Student: The target is a carrier domain-containing protein from Rosistilla: MTSKTRPEILSELQEILSDFQGQTYDAPIDEQTMFFQDLGFASIDAVVLGETLEEHFQTKLDFNPFLSELAAKQVKDLQVGELVDFLHRSL

The starting nanobody, numbered sequentially along its chain, is: QVQLQESGGGLVQAGGSLRLSCAASGRTSFIIAMGWFRQAPGKEREFVTAISRSGSSTNYADSVKGRFTISRDNAKNTAYLQMNSLKPEDTAVYYCAGGILFLLESERDAAYWGQGTQVTVSS

A model of the two together, with the target as the first chain:
């Protein structure tokens, strides 16, 4: 079982996001970046990203508890850092 | 891998009522918010109402407040739209939508769409 650090996960996520939509962003993607507000995601893009992450990391990821926690906080967006924390717990 | 199926549409006289249902199947654990949009002929699709997974938070377009009520039954993975005091301007195709965030407010918040059901309100 490979134990990845948060910086390693962030670096891999940044690479996935840069290739995911073929877009160039004005600022670097960091932990404070918002998927919907800053990266222009629609809800379907988040679903596709989840599938891409499972393929990249070669594992099934249980996003349901993660999404339920965000819903309980009434959050209407998702930060890159929150996804990194989830991946760090799950990998 | 998520499918949404609407039912309950039809023809009704002004002042009447209809109840729409939206049954979700497949990987339904990803459906956090459920809601309804509608599209009248020659117009863009517009938000009608949404409900959170727990049912504790709802949102309504101003044009339907007080007349429409959304609810959901999570055991059946089904959302319901009770439409009362219907007006001719409520005539539209009604689309069920599901999203991965707390609530739906716009089309960008929806990841899943039903095929639509026609509601026609005659005077």
């Amino acid at each position: 079982m490979t134990s990845k650090t948060r910086p390693e996960i962030l670096s891999e996520l940044q690479e996935i996001l840069s290739d995911f939509q073929g877009q160039t962003y004005d600022a670097p993607i960091d932990e404070q970046t918002m998927f919907f507000q800053d990266l222009g995601f629609a809800s379907i893009d988040a679903v596709v990203l989840g599938e891409t992450l499972e393929e990249h990391f070669q594992t099934k990821l249980d996003f349901n508890p993660f999404l339920s926690e965000l819903a309980a906080k009434q959050v209407k967006d998702l930060q890159v850092g929150e996804l990194v924390d989830f991946l760090h717990r799950s990998l | 891998q998520v499918q949404l199926q609407e039912s309950g549409g039809g023809l009704v006289q002004a002042g009447g009522s209809l109840r729409l249902s939206c049954a979700a199947s497949g990987r339904t654990s990803f459906i956090i918010a459920m809601g309804w949009f509608r599209q009248a002929p020659g117009k863009e699709r517009e938000f009608v109402t949404a409900i959170s997974r727990s049912g504790s938070s709802t949102n309504y377009a101003d044009s339907v407040k007080g007349r429409f009520t959304i609810s959901r039954d999570n055991a059946k993975n089904t959302a319901y739209l009770q439409m009362n005091s219907l007006k001719p301007e409520d005539t539209a195709v009604y689309y069920c939508a599901g999203g991965i965030l707390f609530l739906l407010e716009s089309e960008r918040d929806a990841a899943y769409w039903g095929q639509g059901t026609q509601v026609t309100v005659s005077s």

Tutor: The structures and binding effects that follow are computed predictions, not measurements.

Student: The first step is F102T in the binder's CDR3. How does it change affinity?

Tutor: The starting design has no reliable pose, so Phe102 has no known partners. The change lowers predicted affinity, and the start remains the reference. The variant has no reliable pose either, so I can only suspect that the aromatic ring is useful.

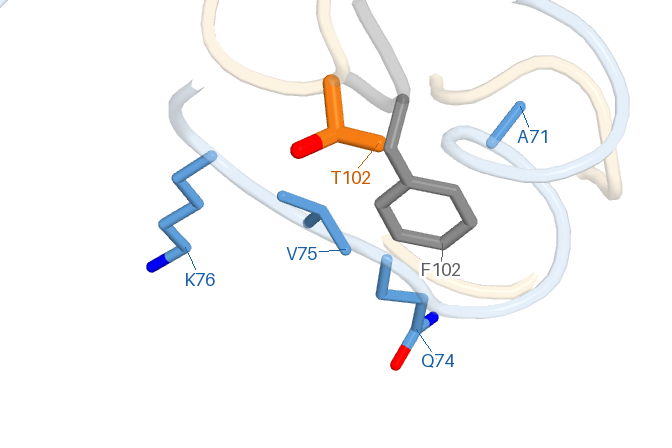
F102T near target Ala71, Gln74, Val75 and Lys76, with the old side chain gray, the new one orange and target residues blue. In every panel, a dashed line is a polar contact in that particular model; a bond that most other predictions lack is treated as absent in the text.

Student: Does R53P/I100F/F102W, spanning CDR2 and CDR3, lose affinity?

Tutor: Again, the old residues have no dependable contacts. Predicted affinity is preserved, and the reference stays. The pose is still uncertain, and the three changes could be individually harmless or cancel out.

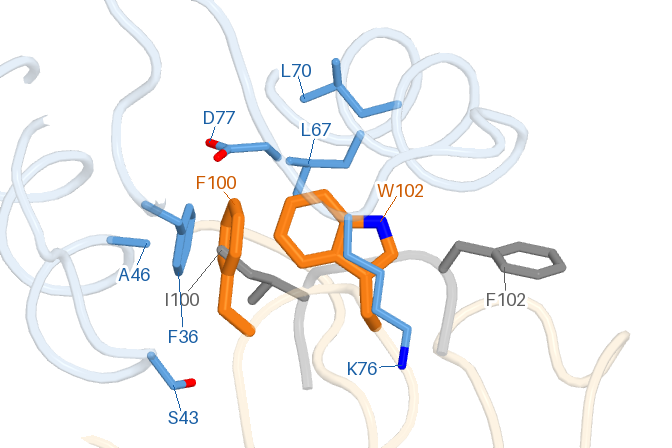
I100F and F102W near target Phe36, Ser43, Leu67 and Lys76.

Student: Does A111P in CDR3 weaken or strengthen the association?

Tutor: Ala111 cannot yet be placed against the target. Proline weakens the predicted association and is dropped. It restricts the backbone and removes an amide hydrogen, which may not suit this spot, but there is no trustworthy pose to check.

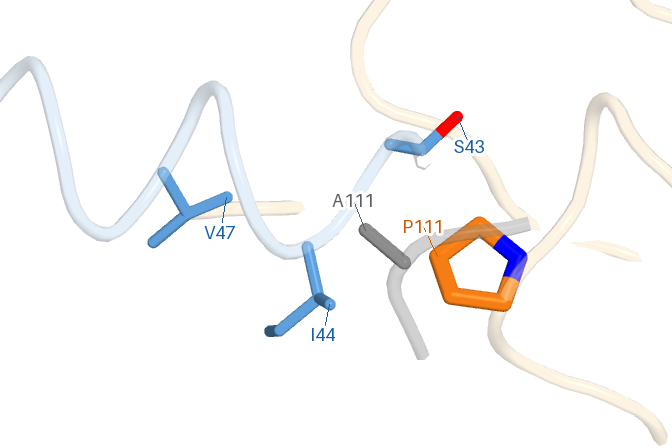
A111P near target Ser43, Ile44 and Val47.

Student: Is L104I, also in CDR3, predicted to bind more strongly?

Tutor: Leu104's partners are likewise unknown. Yes, the variant appears to bind more strongly and becomes the reference. A pose now emerges, yet Ile104 makes no consistent target contact. Its branching near the backbone may help shape the loop, an indirect effect the contacts cannot confirm.

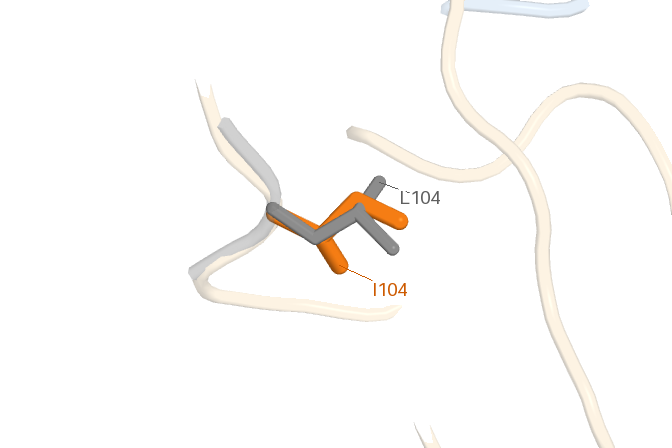
L104I, with no target residue close enough to be drawn.

Student: Would F102Y be a step backward?

Tutor: In the new reference, Phe102 rests against target Ala71 and Gln74. The prediction is more like standing still, so the change is not adopted. Tyrosine keeps both contacts, suggesting that the shared ring matters more than the hydroxyl. Elsewhere, binder Arg27 gains a salt bridge to target Glu54 and binder Arg53 a hydrogen bond to target Asn64, without evident benefit.

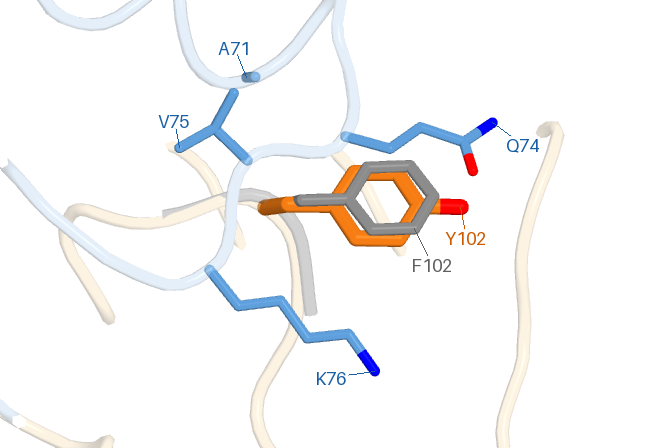
F102Y near target Ala71, Gln74, Val75 and Lys76.

Student: Would A110N in CDR3 be worth keeping?

Tutor: Ala110 just brushes target Ser43 and Ile44. No, predicted binding declines sharply, and the pose becomes unreliable. A larger, polar side chain may not fit so close to that target helix.

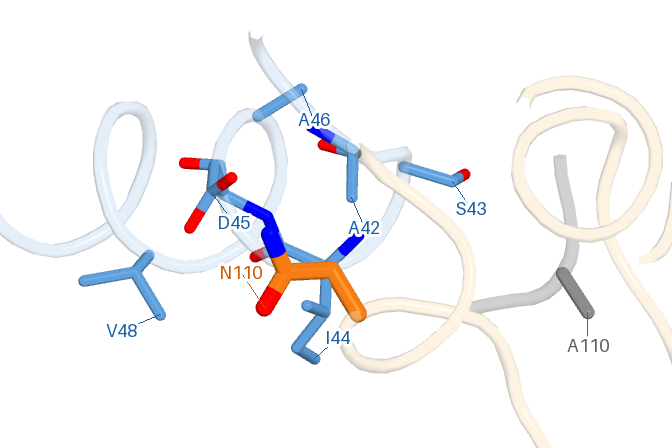
A110N laid onto the earlier design's pose, near target Ala42, Ser43, Ile44 and Asp45.

Student: How does I100Y change affinity?

Tutor: Ile100 grazes target Ser43, Ala46, Val47 and Leu67. Tyrosine greatly lowers predicted affinity and is rejected. No dependable pose remains, perhaps because a long ring with a polar tip is hard to accommodate on this mostly nonpolar patch.

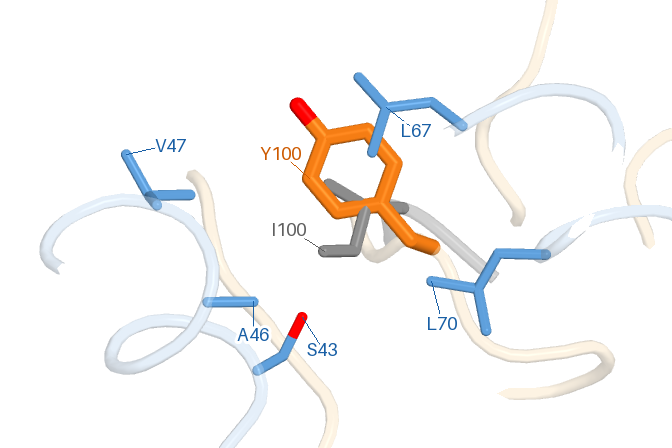
I100Y near target Ser43, Ala46, Val47 and Leu67.

Student: Does its neighbour lose affinity with L101P?

Tutor: Leu101 lies against target Phe36 and Lys76. No, predicted affinity is preserved, and the reference stands. Pro101 only skims target Phe36 and Ser43, and binder Arg108 loses a hydrogen bond to the backbone of target Phe41. Gains in CDR1 may compensate: Arg27 reaches target Glu54 and the Leu61 backbone, while Phe30 settles on target Val47.

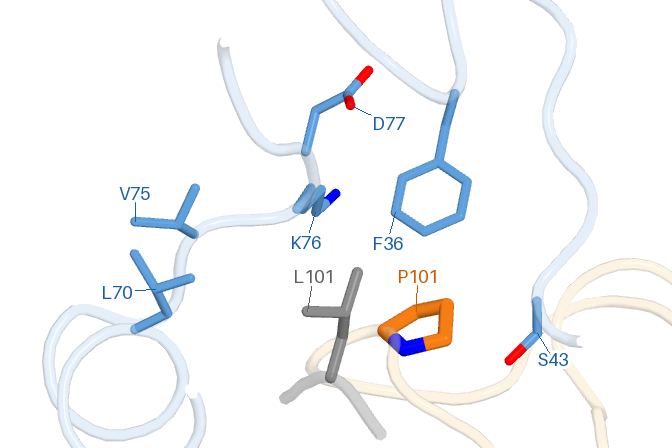
L101P near target Phe36, Ser43 and Lys76.

Student: Does L101Q/D109R/A111L weaken or strengthen the association?

Tutor: Besides Leu101's contacts with target Phe36 and Lys76, this involves two with target Ser43: Asp109's backbone hydrogen bond and Ala111's packing. The predicted association weakens greatly, the pose is no longer credible, and the set is discarded. Lost hydrophobic packing, a reversed charge or added bulk could each be responsible.

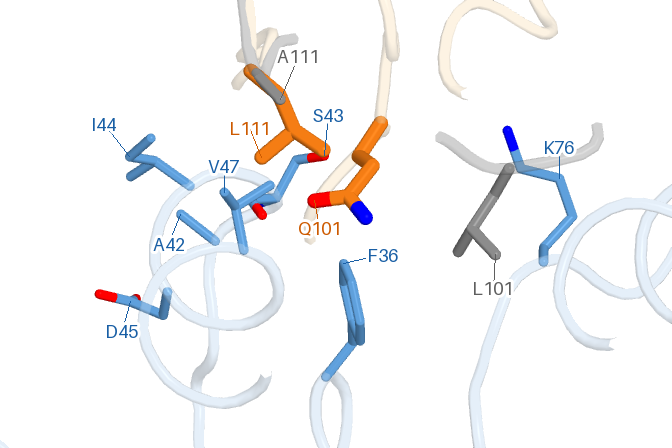
L101Q and A111L laid onto the earlier design's pose, near target Phe36, Ser43, Ile44 and Lys76.

Student: Is S29N/L101Q/F102L predicted to bind more strongly?

Tutor: Ser29 in CDR1 lightly touches target Asn64, Leu101 meets target Phe36 and Lys76, and Phe102 meets target Ala71 and Gln74. No, it appears to bind far more weakly, with no settled pose, and is dropped. Both sets containing L101Q fare badly, which casts suspicion on glutamine, but neither isolates it, and this one also removes the ring at 102.

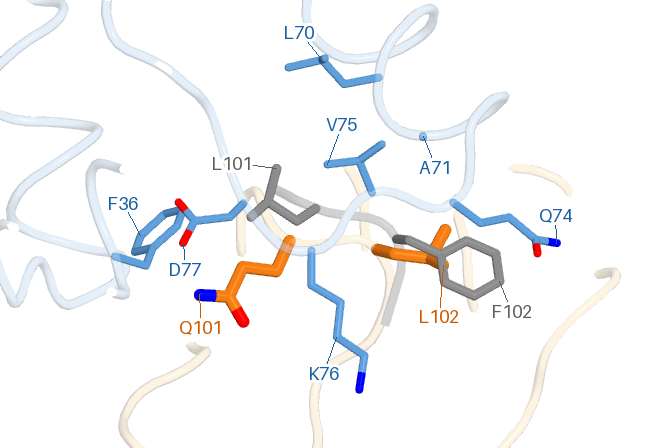
L101Q and F102L near target Phe36, Ala71, Gln74 and Lys76.

Student: Would I32V in CDR1 be a step backward?

Tutor: Ile32 makes glancing contact with target Ser68 and Ala71. Predicted binding stays about level, so the reference is unchanged. Val32 sits on target Leu67 instead, binder Arg27 engages target Glu54 and the Leu61 backbone, and binder Tyr112 meets target Val47. Either branched hydrophobic residue seems adequate, and new contacts need not mean a better design.

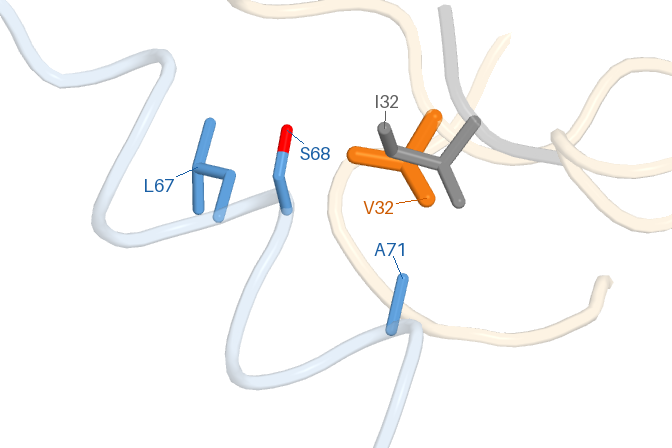
I32V near target Leu67, Ser68 and Ala71.

Student: Would A110G be worth keeping?

Tutor: Ala110 has only its light contact with target Ser43 and Ile44. Not especially, since predicted binding barely changes, and alanine stays. Glycine still brushes target Ser43, to which binder Arg108 gains a backbone hydrogen bond. Taken with the asparagine result, this suggests that smallness matters more here than the methyl group.

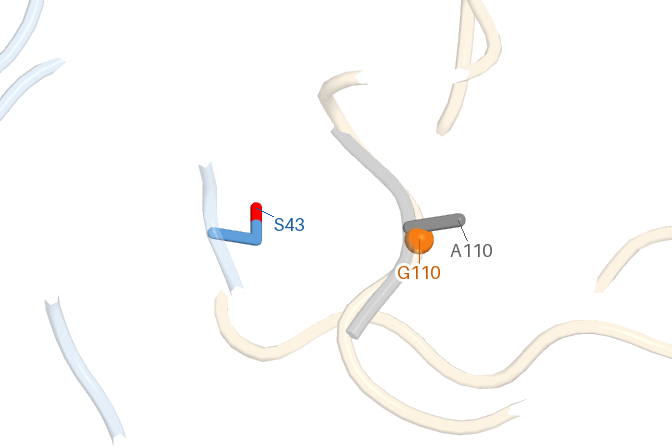
A110G beside target Ser43.

Student: How does I100P change affinity?

Tutor: Ile100 is still loosely touching target Ser43, Ala46, Val47 and Leu67. Proline raises predicted affinity greatly, giving a new reference. Pro100 nestles against target Ser43, and CDR1 engages too: Arg27 forms a salt bridge with target Glu54, Ser29 a backbone hydrogen bond with target Asn64, and Phe30 packs against target Val47. Some of these also appear in neutral variants, so the likelier cause is a compact ring that fits and steadies CDR3 where tyrosine seems too large.

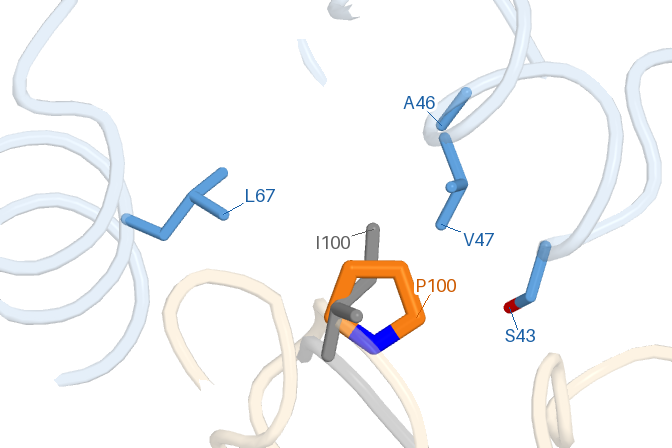
I100P near target Ser43, Ala46, Val47 and Leu67.

Student: Does S56G/F102Y/E105T lose affinity?

Tutor: Ser56 in CDR2 has no lasting target contact. In CDR3, Phe102 lies on target Ala71 and Gln74, and Glu105 forms a salt bridge with target Lys76. No, it gains predicted affinity, and all three changes enter the reference. Tyr102 extends its packing to target Val75 and Lys76, Thr105 hydrogen-bonds to that lysine, and binder Ser57 gains a hydrogen bond to target Gln74. Gly56 makes no steady contact. Broader coverage of this target loop may explain the gain, but no single change can be credited, and F102Y alone is neutral in the earlier reference.

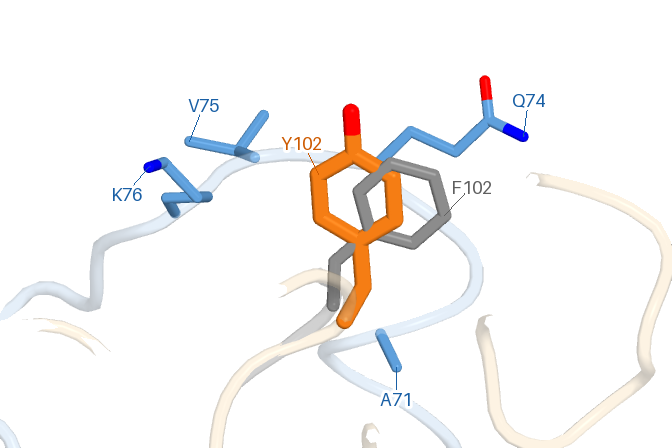
F102Y near target Ala71, Gln74, Val75 and Lys76.

Student: In this background, does I32V weaken or strengthen the association?

Tutor: Ile32 now rests on target Leu67. Valine is predicted to do neither and is not adopted. It keeps that contact, so the extra carbon seems dispensable. Binder Arg27 gains a hydrogen bond to the backbone of target Leu61, while binder Ser29 trades its hydrogen bond with target Asn64 for packing.

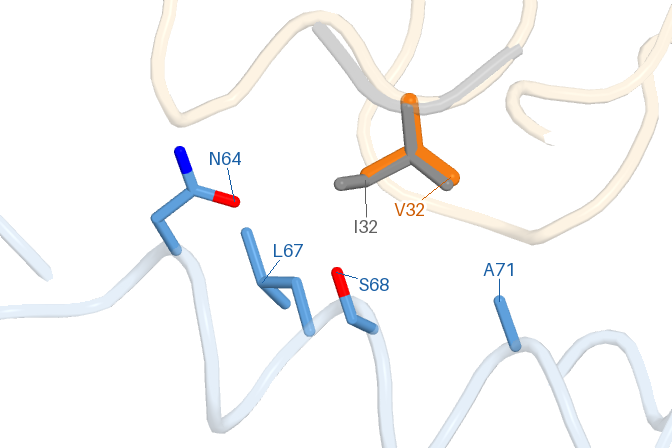
I32V near target Asn64, Leu67, Ser68 and Ala71.

Student: Is I32V/S57Y/D109E predicted to bind more strongly?

Tutor: Ile32 touches target Leu67, and Ser57 hydrogen-bonds to target Gln74. Asp109 has its backbone hydrogen bond to target Ser43, plus packing and a salt bridge with target Lys76. No, the variant appears to bind far more weakly and is rejected. Yet all those contacts survive, Tyr57 adds packing on target Gln74, and CDR1 shifts as with I32V alone. The contacts do not explain the loss. Since I32V alone is neutral, suspicion falls on S57Y, D109E or the combination.

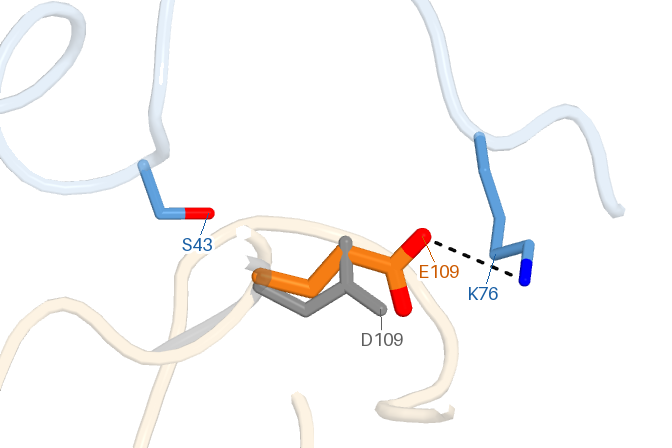
D109E near target Ser43 and Lys76.

Student: Would D109A be a step backward?

Tutor: Asp109 links target Ser43, through the backbone, with target Lys76, through its side chain. Yes, predicted binding worsens greatly, so aspartate stays. Alanine keeps the backbone bond but loses the salt bridge and packing. The hydrogen bonds from binder Thr105 to target Lys76 and binder Ser57 to target Gln74 also vanish, despite small CDR1 gains. Aspartate probably anchors this network, and the glutamate variant hints that charge alone may not suffice.

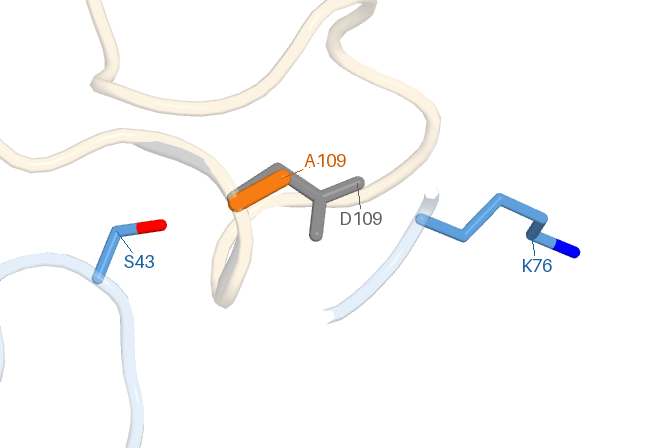
D109A near target Ser43 and Lys76.

Student: Which design is best overall, and what does this target want?

Tutor: The best carries S56G/I100P/F102Y/L104I/E105T, has a confidently modelled interface and is predicted to bind far better than the start: QVQLQESGGGLVQAGGSLRLSCAASGRTSFIIAMGWFRQAPGKEREFVTAISRSGGSTNYADSVKGRFTISRDNAKNTAYLQMNSLKPEDTAVYYCAGGPLYLITSERDAAYWGQGTQVTVSS

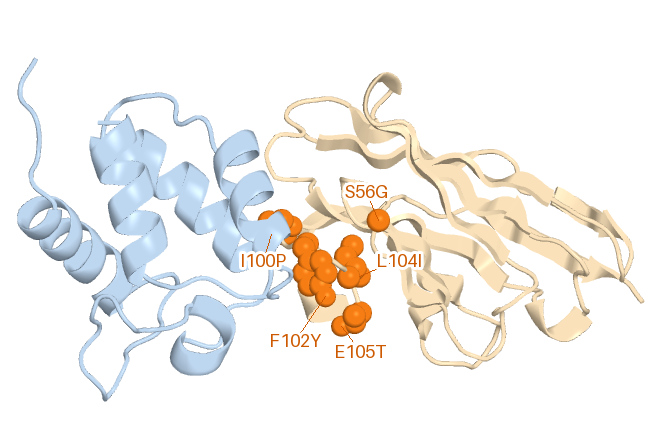
The whole final complex, with the target pale blue, the binder pale orange and side chains that differ from the start as orange spheres.

Tutor: The predictions favor a CDR3 that holds two sites. At target Ser43, that means compact Pro100, small residues at 110 and 111, and backbone hydrogen bonds from Arg108 and Asp109. Arg108 also bonds to the backbone of target Gly40 and Phe41. Around target Lys76, they favor Asp109's negative charge, a hydrogen-bonding Thr105, nonpolar Leu101 reaching target Phe36, and an aromatic ring at 102. Ile104 seems to help indirectly.

On the target's helices, binder Phe30 covers Val47, Gly50, Phe63 and Leu67, supported by binder Tyr112 and by isoleucine or valine at 32. Binder Arg27, Ser29 and Ser57 supply polar links to target Glu54, Asn64 and Gln74.

The predictions argue against tyrosine at binder position 100, threonine at 102, alanine at 109, asparagine at 110 and proline at 111. Glutamine at 101, tyrosine at 57 and longer side chains at 109 are also suspect, though they appear only in combinations.